Fitting a nanobody to a strand and a helix on a nucleoside triphosphate hydrolase

This site on a Sphingomonadaceae nucleoside triphosphate hydrolase poses a problem of mixed chemistry. Greasy side chains lie among arginines and aspartates, so a binder has to cover the nonpolar surface without stranding polar groups away from water.

The target sequence: MTGEALAPLIAIVGSDGSGKSTVGEALLAWLNESRRTELHHLGKQTGNIGRAIARWPIVGQRLDKTIVRKSGGARDPKGPGAFTALVIYLFSMRRVRRFKRMLADRRRGITILADRFPQTAVPGPMDGLGLAKARSSGFQGMLARRERRHYEWMEAYRPTLVIRLNVDLATALARKPDHRPSSLKTKIEDVPRLTFDGAPIVDLDSTRPLEEVIADAKAAILRVLNP

The starting binder, a 124-residue nanobody: QVQLVESGGGLVQTGDSLRLSCAASGRTYIVFLMGWFRQAPGKERELVAAINLINDKTYYADFAKGRFTISRDNAKNMLYLRMSSLKPEDTAVYYCAASQRAFGKYTAEQFDYWGQGTQVTVSS

Co-folded model of the target and the binder:
């Protein structure tokens, strides 16, 4: 992997309410002034799968309720059951497919701006292993080992730079009042713990005016791309 | 990898000034934070000062404020610490450190690269 000639990858990470979309839009437009740049969403799309299944007539309605109920089981102290483990695994395989499409663009010389990036340091909602609490034996154990292998594979394509947007709960809620405070708090607390296998990370304070955050992000990108 | 080499340490008298230098080499473009740490005999390594290489914002430990100045020369990949009004309690080994991550805590655990250290001794 380190010997492969791949176009640069800039990942933007941060909780909801950190300004990730605004910063990402500005950076995408700015990068495209000098190099072909494509945005790739590498986050887990659990709700998207549920909505896609729900478009099926009667079966979709029953499966959507089951997926929501079973997805909650991933945080069960005893671990997910076999069906829930399979659903979580399939979500992770959808992320792997998106990652492969992103890599194809990199191989064509296209600079990538990634919305989120997979990682193994922190399990759970910040793009970590979904099956971290699965039992080690049986079907669930086999799925958990395969998921980890896939995540380690993806993480080995370390970003050229990670732009990490840090925000407090009050600011995040002011920006995203429809979000649950407890969910936002958990994500905000997890963001500083993300390591991306030692990739370069620039930490930015996104409670500041976003114009200043964008300027700092550009400076960090230029420093890495023009060594 | 990034290599850091300190220089400028030595023996000085109380009240003197001293300028420490740190030469950085290797893949320096992946470093976003640099700083100085010190370790006195029998004490834990502590931050003296740090500089964010993205925005040049500086951070100083309380004991360093008003007496020490951190600066850099980006073209030469040099980091400096000018220490003035030196006191015997400033006697320590001073380490240059660099981090691939820029963050607000500025603790030793968050620095990836370290120099060998340079001794500063302040006599009364």
């Amino acid at each position: 992997m380190t010997g492969e000639a791949l176009a640069p990858l800039i990942a933007i990470v941060g909780s909801d309410g950190s300004g990730k979309s605004t910063v990402g839009e500005a950076l995408l437009a700015w990068l495209n002034e000098s190099r072909r740049t494509e945005l790739h969403h590498l986050g887990k799309q659990t709700g998207n799968i549920g909505r896609a299944i729900a478009r099926w007539p009667i079966v979709g309605q029953r499966l959507d309720k089951t997926i929501v109920r079973k997805s909650g089981g991933a945080r069960d102290p005893k671990g997910p059951g076999a069906f829930t483990a399979l659903v979580i695994y399939l979500f992770s395989m959808r992320r792997v497919r998106r990652f492969k499409r992103m890599l194809a663009d990199r191989r064509r010389g296209i600079t990538i701006l990634a919305d989120r990036f997979p990682q193994t340091a922190v399990p759970g909602p910040m793009d970590g292993l979904g099956l971290a609490k699965a039992r080690s034996s049986g079907f669930q154990g086999m799925l958990a080992r395969r998921e980890r292998r896939h995540y380690e594979w993806m993480e080995a394509y370390r970003p050229t730079l990670v732009i990490r947007l840090n925000v407090d709960l009050a600011t995040a809620l002011a920006r995203k009042p429809d979000h649950r405070p407890s969910s936002l708090k958990t994500k905000i607390e997890d963001v500083p713990r993300l390591t991306f296998d030692g990739a370069p990370i620039v930490d930015l304070d996104s409670t500041r005016p976003l114009e200043e955050v964008i300027a700092d992000a550009k400076a960090a990108i230029l420093r890495v791309l023009n060594p | 990898q990034v290599q850091l080499v300190e220089s400028g340490g030595g023996l000085v008298q109380t009240g003197d000034s001293l300028r420490l230098s740190c030469a950085a080499s290797g893949r320096t473009y992946i470093v976003f934070l640099m700083g100085w740490f010190r370790q006195a005999p029998g004490k834990e390594r502590e931050l003296v000062a740090a500089i964010n290489l993205i925005n040049d914002k500086t951070y100083y430990a309380d004991f360093a404020k008003g007496r020490f100045t951190i600066s850099r020369d980006n073209a030469k990949n040099m980091l400096y610490l000018r220490m003035s009004s030196l006191k015997p309690e400033d006697t320590a080994v001073y380490y240059c450190a660099a981090s691939q991550r820029a963050f607000g805590k500025y603790t030793a655990e968050q620095f990836d690269y370290w120099g060998q250290g340079t001794q500063v001794t302040v006599s009364s």

Numbering runs sequentially along each chain, with no antibody scheme. At the start, the binder's CDR1 loop rests on target P200, P227 and the helix bearing R223 and V224. CDR2 meets the same helix, while CDR3 reaches target D203 on a strand. Binder R72 and R101 sit near like charges, target R223 and R164 respectively. Every structure, gain and loss here is a computed estimate, not a measurement.

Variant 1. Q: What does Y29N/F103Y do to target engagement? A: It is predicted to be stronger than at the start. In CDR1, N29 keeps the tyrosine's contact with target P227, and its amide adds a hydrogen bond to the backbone of target V224. In CDR3, Y103 lies against target D203 as the phenylalanine does. The new bond is a plausible cause, though the changes are not tested apart. Both carry forward in the running best.

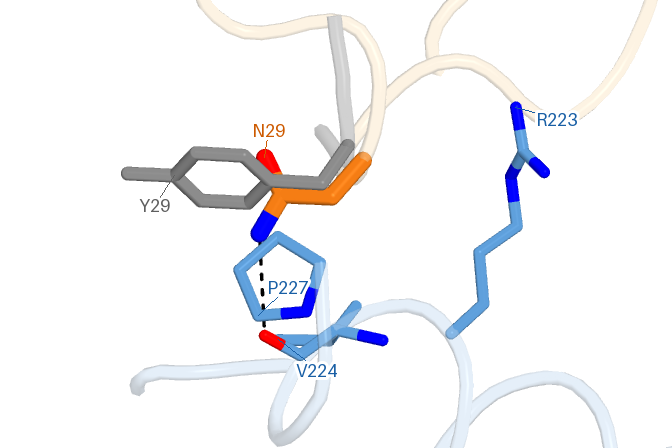
Y29N near target R223, V224 and P227, with the old side chain gray, the new one orange and target residues blue. These views use one predicted model apiece and draw its polar contacts as dashes; the discussion ignores those that don't recur across predictions.

Variant 2. Q: Does binding rise after F32L/Q100K? A: No, predicted binding falls sharply. In the running best, CDR1's F32 spreads across target L161, I201, V202, R223 and V224, while CDR3's Q100 only grazes the stretch around target P200. The variant has no reliable pose. Leucine may cover this largely nonpolar patch too thinly in this setting.

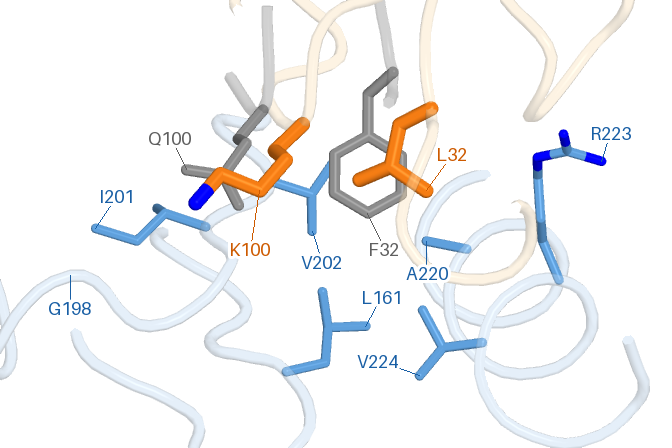
F32L/Q100K among target residues including L161, G198, I201 and V202.

Variant 3. Q: What's the verdict on T28I/I30N/F32Q/Y103K? A: Very unfavourable, with much weaker modelled binding. Beforehand, binder T28 bonds through its backbone to target R223, I30 touches target P200, F32 covers the nonpolar patch and Y103 meets target D203. No dependable complex emerges afterwards. Polar amides at 30 and 32 may suit those greasy partners poorly, but no single change can be blamed.

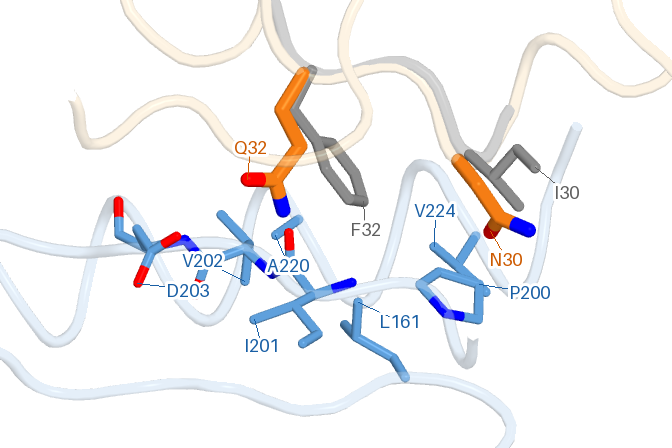
F32Q and I30N laid onto the earlier design's pose, near target L161, P200, V202 and V224.

Variant 4. Q: How does Q100K/K105S affect engagement? A: It is predicted to weaken. Where glutamine makes only glancing contact, binder K100 hydrogen-bonds to the backbone of target G198, leans on P200 and pairs backbone to backbone with I201. Binder position 105 has no lasting contact either way. Elsewhere, binder F32 gains target A220, but framework N74 loses its hydrogen bond to target R223. That loss may outweigh the gains: a better-connected residue need not make a better interface.

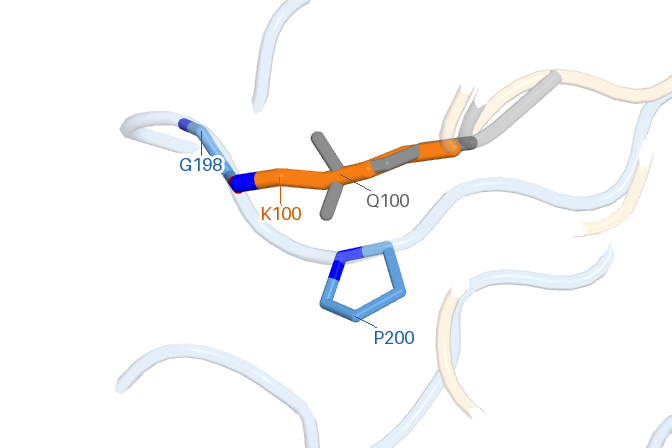
Q100K beside target G198 and P200.

Variant 5. Q: Is binding higher after K57R/Q100K? A: No, computed binding falls. CDR2's K57 has no regular partner on the target, and arginine preserves its charge. The lightly engaged Q100 again becomes lysine, but this variant cannot be placed with confidence, so contacts do not explain the decline.

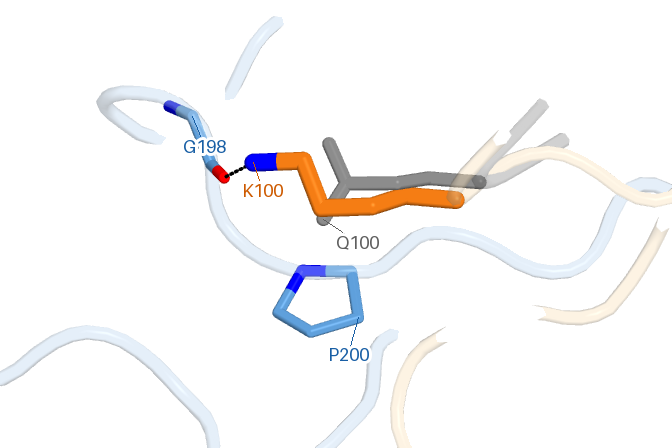
Q100K with target G198 and P200.

Variant 6. Q: What's the verdict on F32L/K105S? A: Strongly unfavourable for predicted binding, with no settled pose. Binder K105 has no stable contact to give up, so suspicion falls on losing the broad F32 ring from the nonpolar patch. An indirect effect of S105 on CDR3 remains possible.

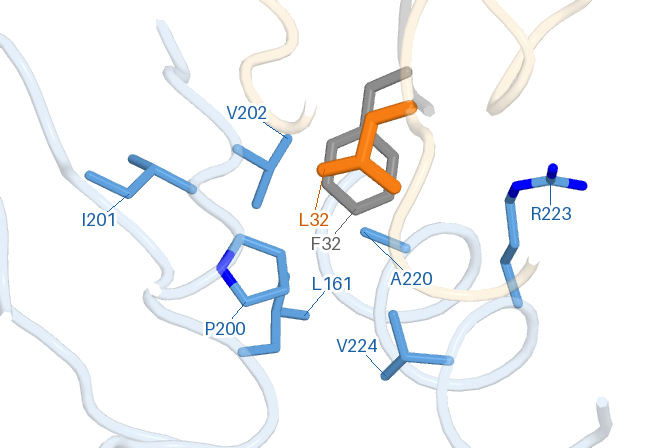
F32L facing target residues including L161, I201, V202 and V224.

Variant 7. Q: What follows for engagement from N29K/R101Y? A: It is expected to be far weaker. Lysine removes the binder amide that bonds to target V224 and brings positive charge toward target R223. Tyrosine at 101 should ease repulsion from target R164, but it also replaces an arginine that rests on target I201. With the pose uncertain, these effects cannot be weighed.

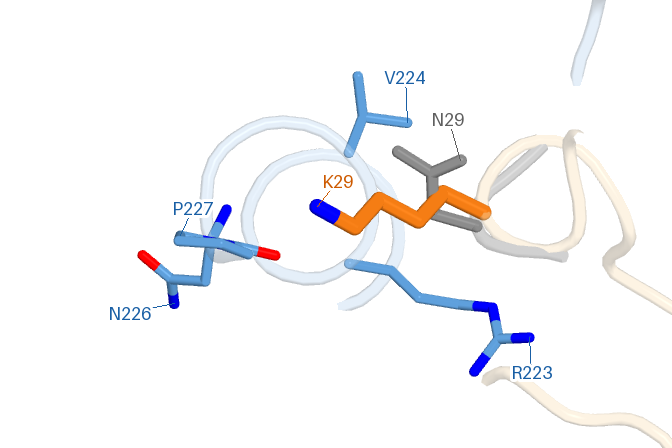
N29K near target R223, V224, N226 and P227.

Variant 8. Q: Does binding rise after N29S/A102V? A: No, it is predicted to fall. Serine may be too short to reproduce N29's bond to target V224. CDR3's A102 just brushes target I201, V202 and D203, and a branched valine may crowd that strand. Both ideas are inferences, since no trustworthy pose results.

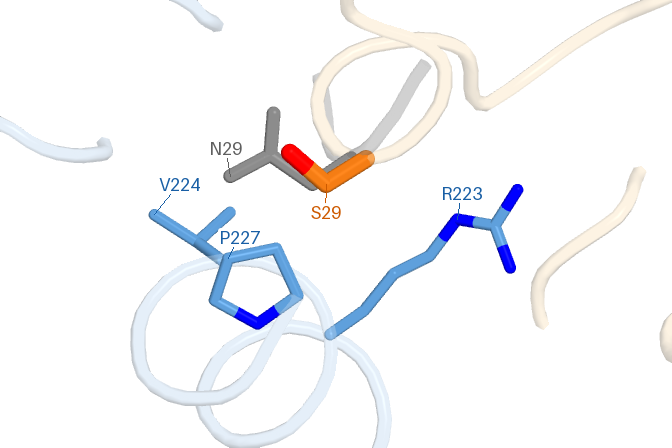
N29S beside target R223, V224 and P227.

Variant 9. Q: What's the verdict on F32L/Q100K/Y103S/G104P? A: Highly favourable: predicted binding improves greatly. Binder L32 retains only target V202 from the ring's wide footprint, and K100 again engages target G198, P200 and I201. Binder S103 trades tyrosine's packing for a hydrogen bond to target D203, which P104 now skims, unlike the glycine before it. Unchanged A102 settles against target V202 and forms backbone-to-backbone hydrogen bonds with I201 and D203, while binder I54 and N55 let go of target D216. F32L/Q100K alone fares badly in variant 2, so adding Y103S/G104P makes the difference. Perhaps a small serine and a rigid proline let CDR3 lie along the target strand. All four changes enter the running best.

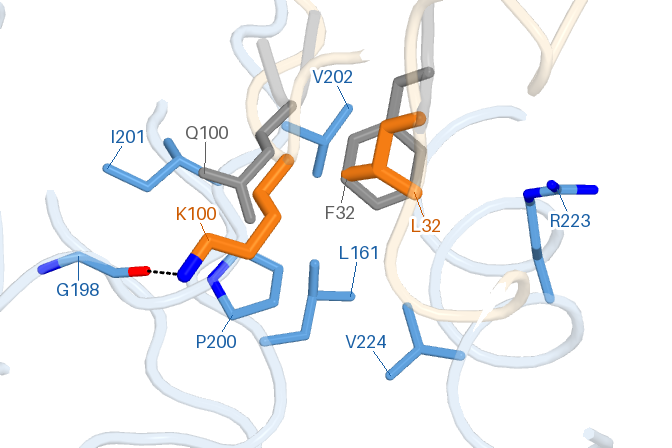
F32L and Q100K with target residues including G198, P200, I201 and V202.

Variant 10. Q: What does V31Q/L32W/K100I/S103H do to engagement? A: It is predicted to weaken greatly, and the placement becomes uncertain. In the running best, V31's backbone bonds to target R223, L32 touches target V202, and K100 and S103 bond to target G198 and D203. Bulky tryptophan and histidine may not fit this close arrangement, and isoleucine has no side-chain hydrogen bond donor.

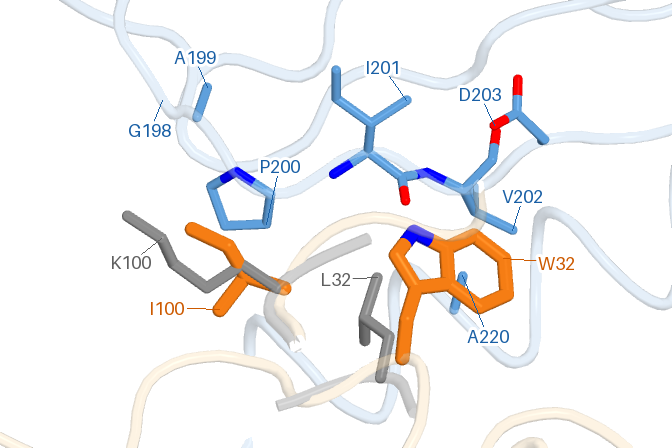
L32W and K100I laid onto the earlier design's pose, near target G198, P200, I201 and V202.

Variant 11. Q: Does binding climb with L32S/S103H? A: No, modelled binding drops steeply. Serine offers little nonpolar surface to replace L32 against target V202, and histidine may be unable to copy S103's short-reach bond to target D203. Without a credible pose, either or both could be responsible.

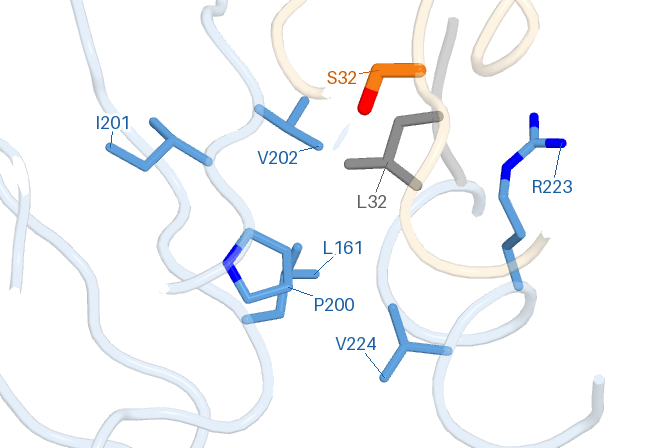
L32S among target residues including L161, V202 and R223.

Variant 12. Q: What's the verdict on N29S/L32V/L53K/R101K? A: Very unfavourable, with far weaker predicted binding and no clear pose. The changes shorten the binder side chains that meet target V224 and V202, and keep a positive charge near target R164. In CDR2, lysine replaces a leucine lying against target R223, which plausibly adds repulsion.

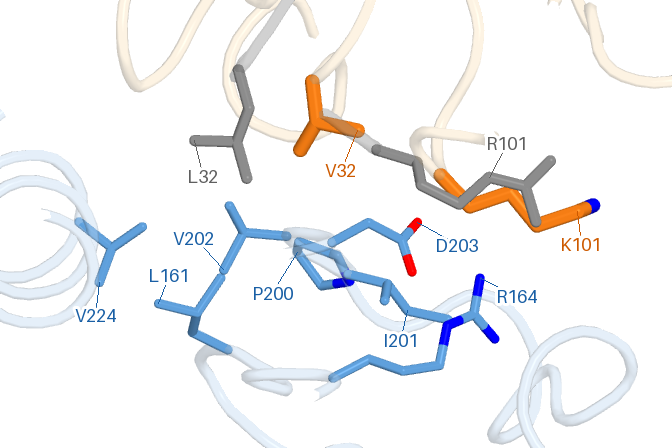
L32V and R101K with target residues including R164, I201 and V202.

Variant 13. Q: How does engagement respond to I30V/S103K? A: It is expected to be much weaker. Valine trims the binder side chain resting on target P200. Lysine at 103 might seem a natural partner for target D203, but it is far longer than the serine that bonds there, and target R164 is nearby. Fit may matter more than opposite charge, though no firm pose confirms this.

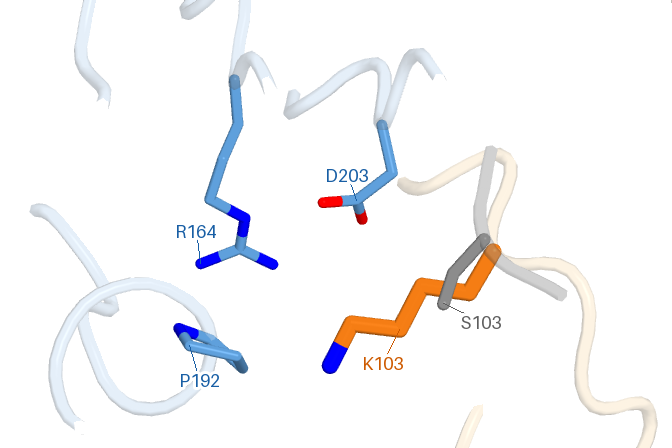
S103K near target R164, P192 and D203.

Variant 14. Q: Does binding rise after L33G/A108E? A: Yes, it is predicted to rise. Neither position 33 in CDR1 nor 108 in CDR3 holds a steady contact, before or after. Yet binder L32 shifts from target V202 to R223, and binder I54 regains target D216. The effect looks indirect, perhaps a resettling of the loops, and cannot be assigned to either change. Both join the running best.

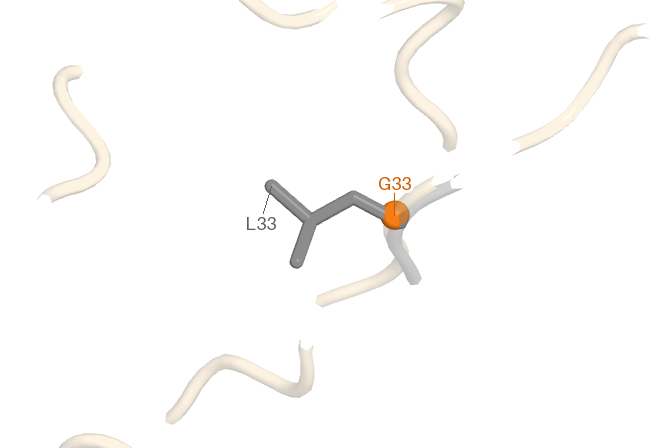
L33G, with no target residue close enough to draw.

Variant 15. Q: What's the verdict on N29Y/A102V? A: Strongly unfavourable, with much weaker computed binding. Restoring tyrosine removes the amide that bonds to target V224. Valine adds bulk where A102 now fits against target V202 and pairs with the backbone of I201 and D203. Crowding is a reasonable guess, but the variant has no reliable pose.

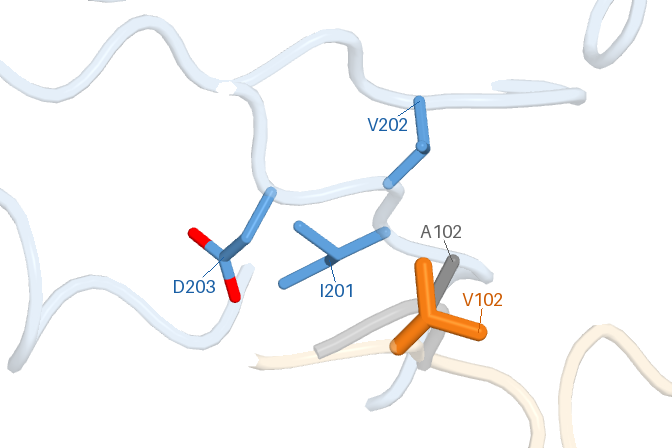
A102V beside target I201, V202 and D203.

The overall best is variant 14, which carries Y29N/F32L/L33G/Q100K/F103S/G104P/A108E relative to the start. It is predicted to bind far better than the starting nanobody, and its interface is modelled with confidence.

Its sequence: QVQLVESGGGLVQTGDSLRLSCAASGRTNIVLGMGWFRQAPGKERELVAAINLINDKTYYADFAKGRFTISRDNAKNMLYLRMSSLKPEDTAVYYCAASKRASPKYTEEQFDYWGQGTQVTVSS

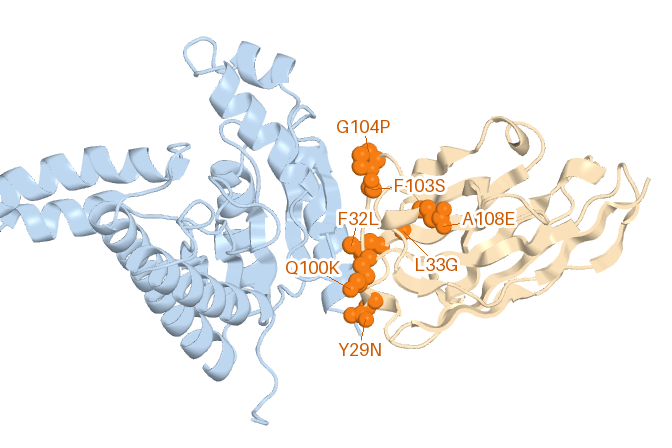
The whole final complex, with the target pale blue, the binder pale orange and side chains that differ from the start as orange spheres.

So what does this target want? The predictions favour a CDR3 whose backbone pairs with target I201 and D203, through binder K100 and a small A102, followed by serine and proline at 103 and 104. Lysine at 100 and leucine at 32 feature in improved designs only alongside that serine and proline, so the four are best treated as a set.

In CDR1, the predictions favour an amide at 29 for the backbone of target V224, and nonpolar side chains at 30 and 32 for target P200 and R223. That arginine also takes hydrogen bonds from the backbones of binder T28 and V31 and from framework N74, while CDR2's hydrophobic I54 spans target V202 and the helix.

They disfavour variants with polar residues at binder 32, valine at 102, lysine or histidine at 103, or new lysines near target R223, although each of these is tested only alongside other changes. Like charges remain at binder R72 and R101 in the best design, which suggests that a good backbone fit can tolerate imperfect electrostatics.